# Varying a minibinder against a MerR-type helix-turn-helix protein

Target, from a Bradyrhizobium HTH merR-type domain-containing protein: MTSIRFDLEIAEACKTAQVPYEDFVSTVMAGSYPCLPGVAPGSSRRFDDTDLLALYIYGRLLAFGFGALRAGEYACRAHAVLKSQAQAESVSIALTADGGKRVVVEQESSLPPPAKLPEKIQFDIGAIRQLLQRSIEGRTAEPA

Starting minibinder, 81 residues: MSRTERGLKRLREIGATALEVFDFDPDEYIVRLKAEDGGREKVFAILVPKEEAARVKSKEDALRLLEANPDKVMAIERPLN

The target site includes a helix carrying Tyr21, Val25, Ser26, Val28, Met29 and Ala30, followed by a loop running from Gly31 through Arg45. Target Ile10 and Leu69 contribute from other helices. The binder faces this surface with four strands.

All structures and binding effects described here are computed predictions rather than measurements. Each design is made from the best design so far and compared with it, and its mutations are carried forward only if it comes out ahead.

## Arginines at the end of the target helix

Problem: Binder Arg78, on strand 4, hydrogen-bonds to target Ser32 and the Ala30 backbone, and rests against Leu69. What does Arg78 to Met do?

Solution: The predicted effect is negative, and the binder cannot be placed reliably. Methionine is long but cannot donate hydrogen bonds from its side chain, which probably explains the loss.

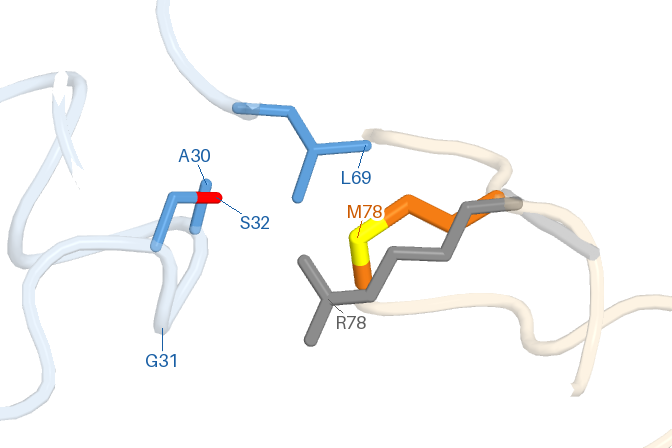
Binder Arg78 to Met, with the old side chain gray, the new one orange, and target Ala30, Gly31, Ser32 and Leu69 blue. In every panel, a dashed line is a polar contact in that particular model; the description keeps to bonds found in a majority of the models.

Problem: On strand 2, binder Arg32 hydrogen-bonds to the backbone of target Val28. How does Arg32 to Val fare?

Solution: It is predicted to destabilize the complex greatly, leaving no dependable pose. Backbone carbonyls near the end of a helix often lack partners, and valine presumably leaves this one unsatisfied.

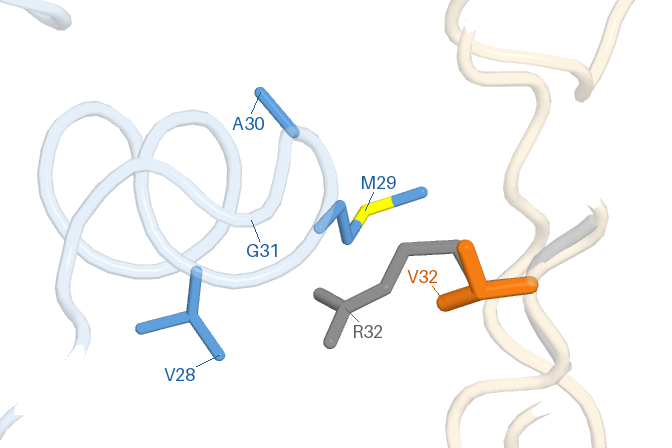
Binder Arg32 to Val, overlaid on the earlier pose, beside target Val28 through Gly31.

## The strands across the target helix

Problem: Binder Phe22, on strand 1, touches target Val28, and binder Ala45, on strand 3, touches target Met29. What follows from Phe22 to Met with Ala45 to Met?

Solution: The design comes out far behind in the prediction, with its contacts uncertain. Lost aromatic packing or crowding at target Met29 could be responsible.

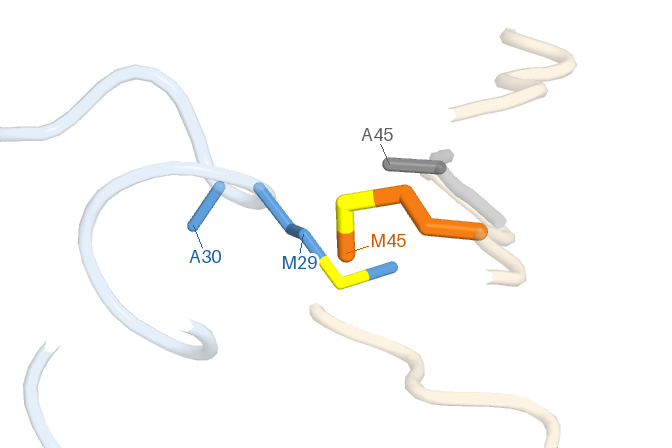
Binder Ala45 to Met near target Met29 and Ala30.

Problem: Binder Phe24, on strand 1, nestles among target Ile10, Tyr21, Phe24, Val25 and Val28, while its backbone hydrogen-bonds to target Arg45. What if Phe24 to Leu accompanies Arg32 to Met, beside the target's Val28 backbone?

Solution: By the model, this design is much less likely to bind, and no clear pose emerges. Leucine may underfill the hydrophobic patch, though losing the arginine could be enough.

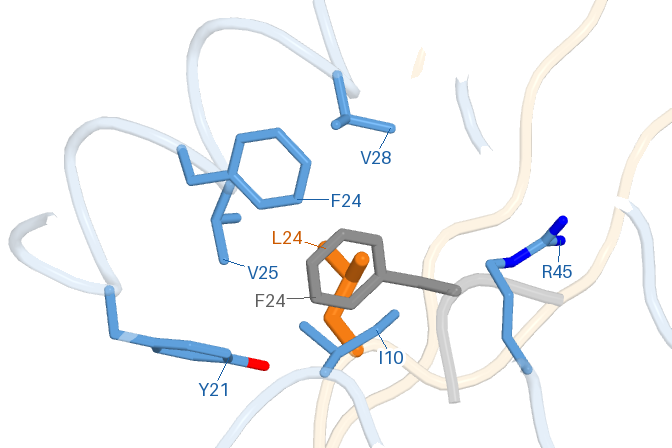
Binder Phe24 to Leu among target Ile10, Tyr21, Phe24, Val25, Val28 and Arg45.

Problem: Binder Leu47, on strand 3, lies against target Met29, and binder Arg32 bonds to the neighboring backbone. What about Arg32 to Met with Leu47 to Ser?

Solution: The predicted effect is strongly negative, and the placement is unreliable. A hydrogen bond and a hydrophobic contact are probably lost together, and their costs cannot be separated.

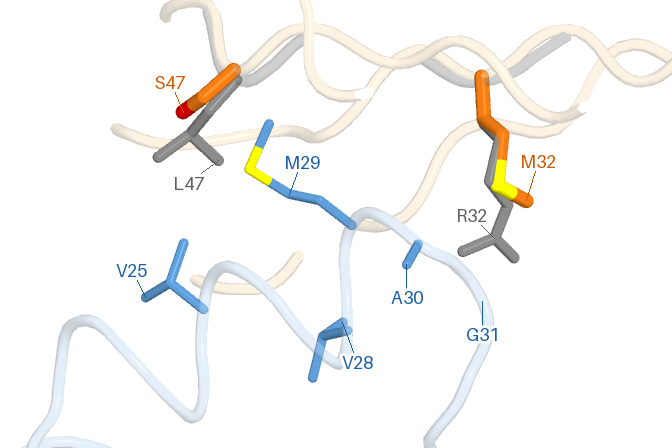
Binder Arg32 to Met and Leu47 to Ser, overlaid on the earlier pose, with target Val25 and Val28 through Gly31.

Problem: Binder Phe22 meets target Val28, and binder Val43, on strand 3, meets target Ala30. How do Phe22 to Asn and Val43 to Glu perform together?

Solution: They are predicted to destabilize the complex severely, with no trustworthy contacts to inspect. Polar groups facing these nonpolar side chains may give up water for little return.

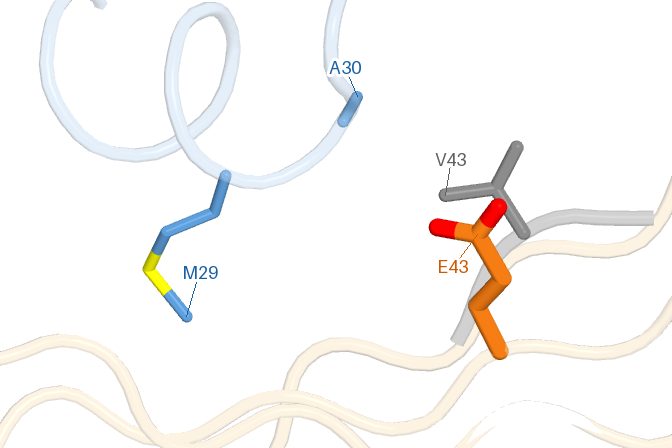
Binder Val43 to Glu beside target Met29 and Ala30.

Problem: Binder Phe24 occupies the patch around target Ile10 and Val25, while binder Arg32 reaches the target's Val28 backbone. What comes of Phe24 to Tyr with Arg32 to Leu?

Solution: This pair falls far behind in the prediction and has no settled pose. Burying a hydroxyl may be costly, but the missing arginine prevents a verdict on tyrosine itself.

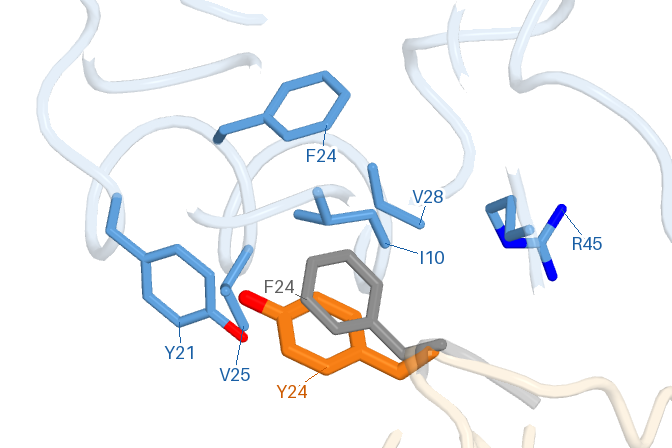
Binder Phe24 to Tyr, overlaid on the earlier pose, among target Ile10, Tyr21, Phe24, Val25, Val28 and Arg45.

Problem: Binder Ile30, on strand 2, contacts target Val28 and Met29, and binder Val43 contacts target Ala30. What is the effect of Ile30 to Leu with Val43 to Tyr?

Solution: Binding becomes much less likely by the model, and the arrangement is uncertain. Tyrosine may be too large, or leucine's different branching may suit the strand less well.

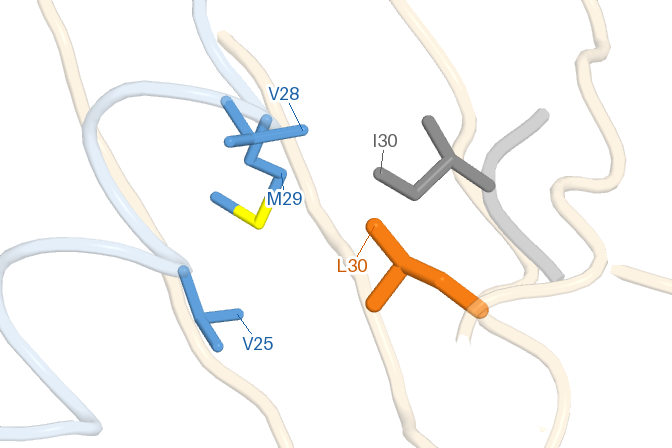
Binder Ile30 to Leu near target Val25, Val28 and Met29.

## Around target Met29 and Ala30

Problem: Binder Met74, on strand 4, lies across target Ser26, Met29 and Ala30. What does Met74 to Leu do?

Solution: It is predicted to stabilize the complex and is carried forward. Leu74 touches target Met29 and Ala30 and gains no partner, so contacts alone do not explain the result. Being less flexible, leucine may lose less freedom on binding.

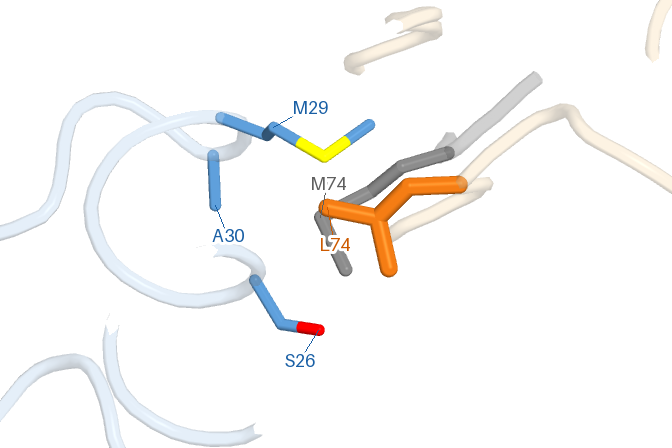
Binder Met74 to Leu against target Ser26, Met29 and Ala30.

Problem: Binder Arg32 now hydrogen-bonds to the backbones of target Val28 and Met29, and binder Ile46, on strand 3, only grazes that methionine. How does Arg32 to Val with Ile46 to Phe compare?

Solution: The predicted effect is large and negative, with no credible pose. Arg32 to Val is already very costly alone, so this says little about phenylalanine.

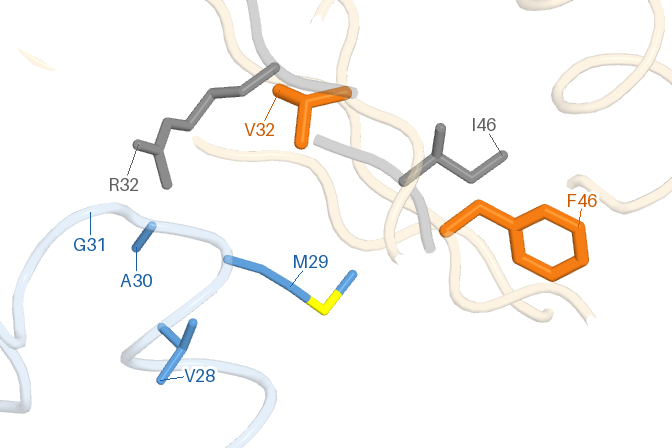
Binder Arg32 to Val and Ile46 to Phe with target Val28 through Gly31.

Problem: Binder Leu47 and Leu74 both touch target Met29, and the latter also meets target Ala30. What happens with Leu47 to Val and Leu74 to Met?

Solution: The design comes out behind in the prediction. Val47 still reaches target Met29, Met74 regains target Ser26, and binder Glu28 gains a hydrogen bond to target Tyr21. Undoing the favorable mutation at 74 plausibly contributes, while valine's share is unknown.

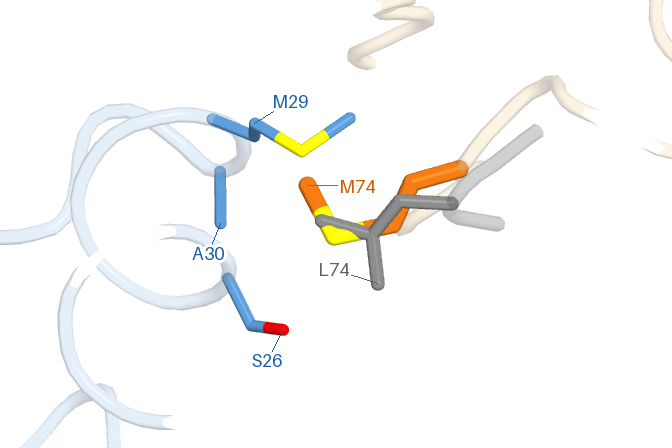
Binder Leu74 to Met beside target Ser26, Met29 and Ala30.

Problem: Binder Leu74 covers target Met29 and Ala30, while binder Arg78 hydrogen-bonds to target Ser32 and the Ala30 backbone. What about Leu74 to Phe with Arg78 to Tyr?

Solution: The pair is predicted to destabilize the complex greatly, and its geometry is unresolved. The rings may fit poorly, and tyrosine is unlikely to reproduce arginine's hydrogen bonding.

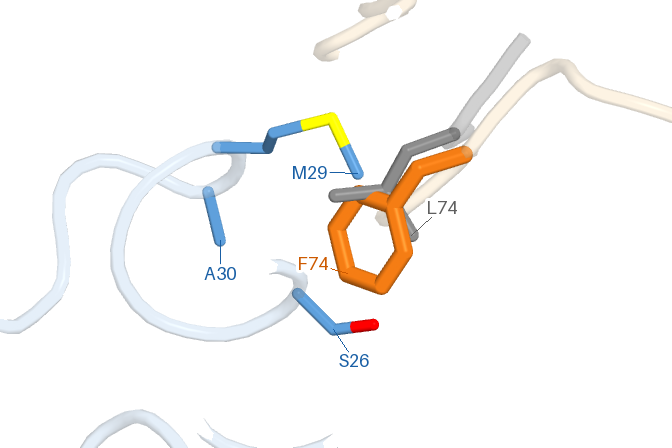
Binder Leu74 to Phe near target Ser26, Met29 and Ala30.

## Strands 1 and 4

Problem: Binder Asp25, on strand 1, has no consistent contact with the target. What does Asp25 to Glu change?

Solution: The predicted effect is positive, and Glu25 joins Leu74 in the best design so far. It touches target Ile10, probably thanks to its extra methylene. The hydrogen bond from binder Glu28 to target Tyr21 also appears.

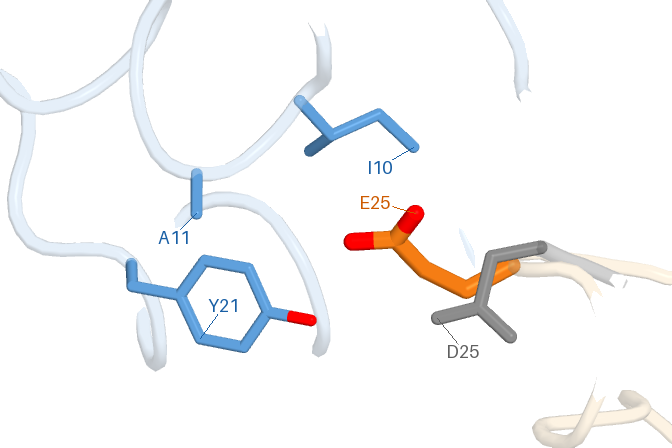
Binder Asp25 to Glu with target Ile10, Ala11 and Tyr21.

Problem: Binder Leu74 now contacts target Ser26 as well as Met29 and Ala30. How does Leu74 to Asn fare?

Solution: It comes out far behind in the prediction. Asn74 hydrogen-bonds to the side chain and backbone of target Ser26 and still touches Met29 and Ala30. However, binder Arg32 loses its bond to the target's Met29 backbone, and binder Arg78 trades target Ser32 for the Gly31 backbone. The new bonds apparently fail to repay burying an amide and disturbing the arginines.

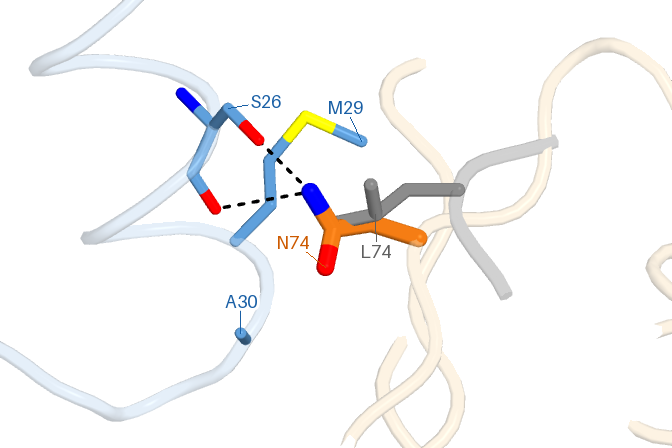
Binder Leu74 to Asn against target Ser26, Met29 and Ala30.

Problem: With binder Leu74 again facing target Ser26, Met29 and Ala30, what does Leu74 to Tyr do?

Solution: The design is far less likely to bind by the model, which finds no convincing placement. The ring is probably too bulky so close to the helix.

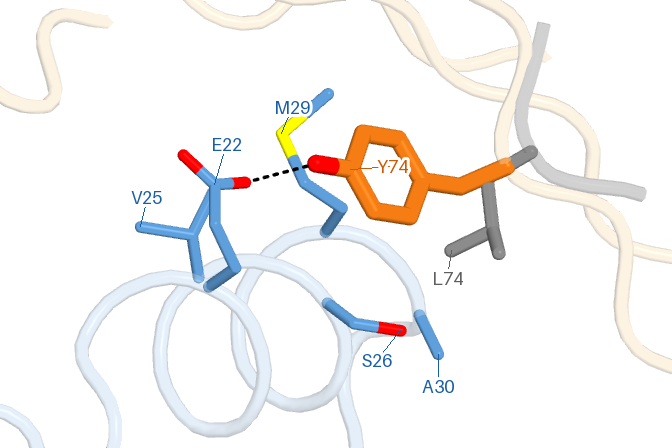
Binder Leu74 to Tyr with target Glu22, Val25, Ser26, Met29 and Ala30.

Problem: The backbone of binder Asp23, on strand 1, hydrogen-bonds to target Arg45, and binder Ile76, on strand 4, touches target Ala30. What follows from Asp23 to Glu with Ile76 to Ala?

Solution: The design comes out ahead in the prediction, and both mutations are kept. Glu23 retains the backbone bond, rests against target Pro41 and hydrogen-bonds to the Gly42 backbone, while Ala76 only brushes target Ala30. Binder Glu25 gains contact with target Ser44 and a hydrogen bond to the Arg45 backbone. Binder Phe24 exchanges target Tyr21 and Phe24 for Leu36, and binder Glu28 releases target Tyr21. Closer engagement of the loop may explain the gain, but neither mutation can be credited alone.

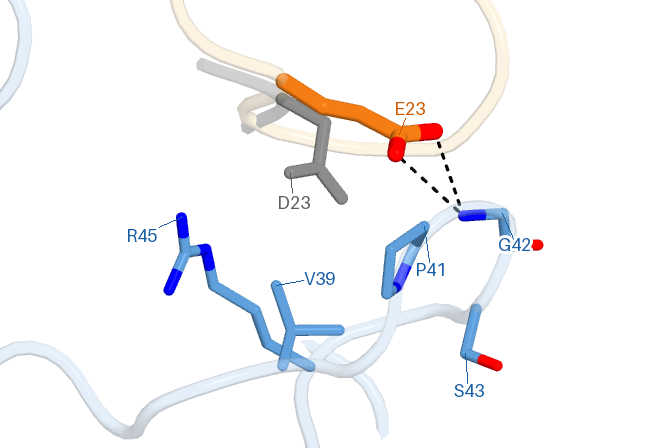
Binder Asp23 to Glu beside target Val39, Pro41, Gly42, Ser43 and Arg45.

## The whole interface

The best design overall carries Asp23 to Glu, Asp25 to Glu, Met74 to Leu and Ile76 to Ala, and it comes out far ahead of the start in the prediction.

Its sequence: MSRTERGLKRLREIGATALEVFEFEPDEYIVRLKAEDGGREKVFAILVPKEEAARVKSKEDALRLLEANPDKVLAAERPLN

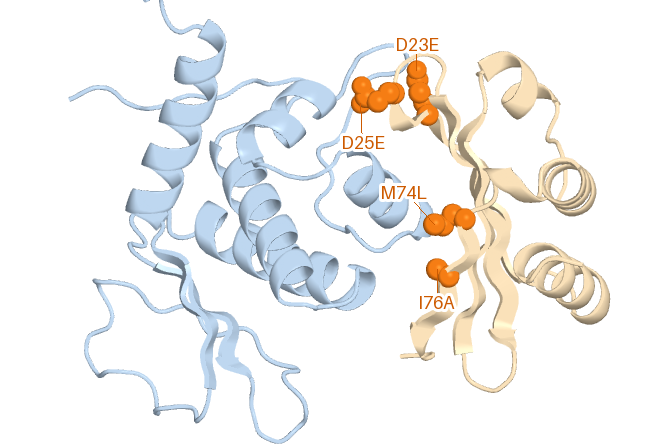
The final complex, with the target pale blue, the binder pale orange and side chains that differ from the start as orange spheres.

At the end of the target helix, the predictions favor long hydrogen-bond donors: binder Arg32 for the target's Val28 and Met29 backbone, and binder Arg78 for target Ser32 and the Ala30 backbone. At binder position 74 they favor a medium-sized aliphatic side chain, with leucine ahead of methionine and far ahead of asparagine or tyrosine.

Along the target loop, they favor binder Glu23 and Glu25 flanking the hydrophobic Phe24, with Glu23 tested only alongside Ala76. Binder Ile30, Val43, Ala45 and Leu47 supply a nonpolar surface for target Met29 and Ala30, although support for keeping these residues, and binder Phe22 and Phe24, comes only from paired mutations.

By these predictions, a designer should avoid removing either arginine, especially Arg32, and avoid polar or bulky replacements on the nonpolar surface that meets the target helix.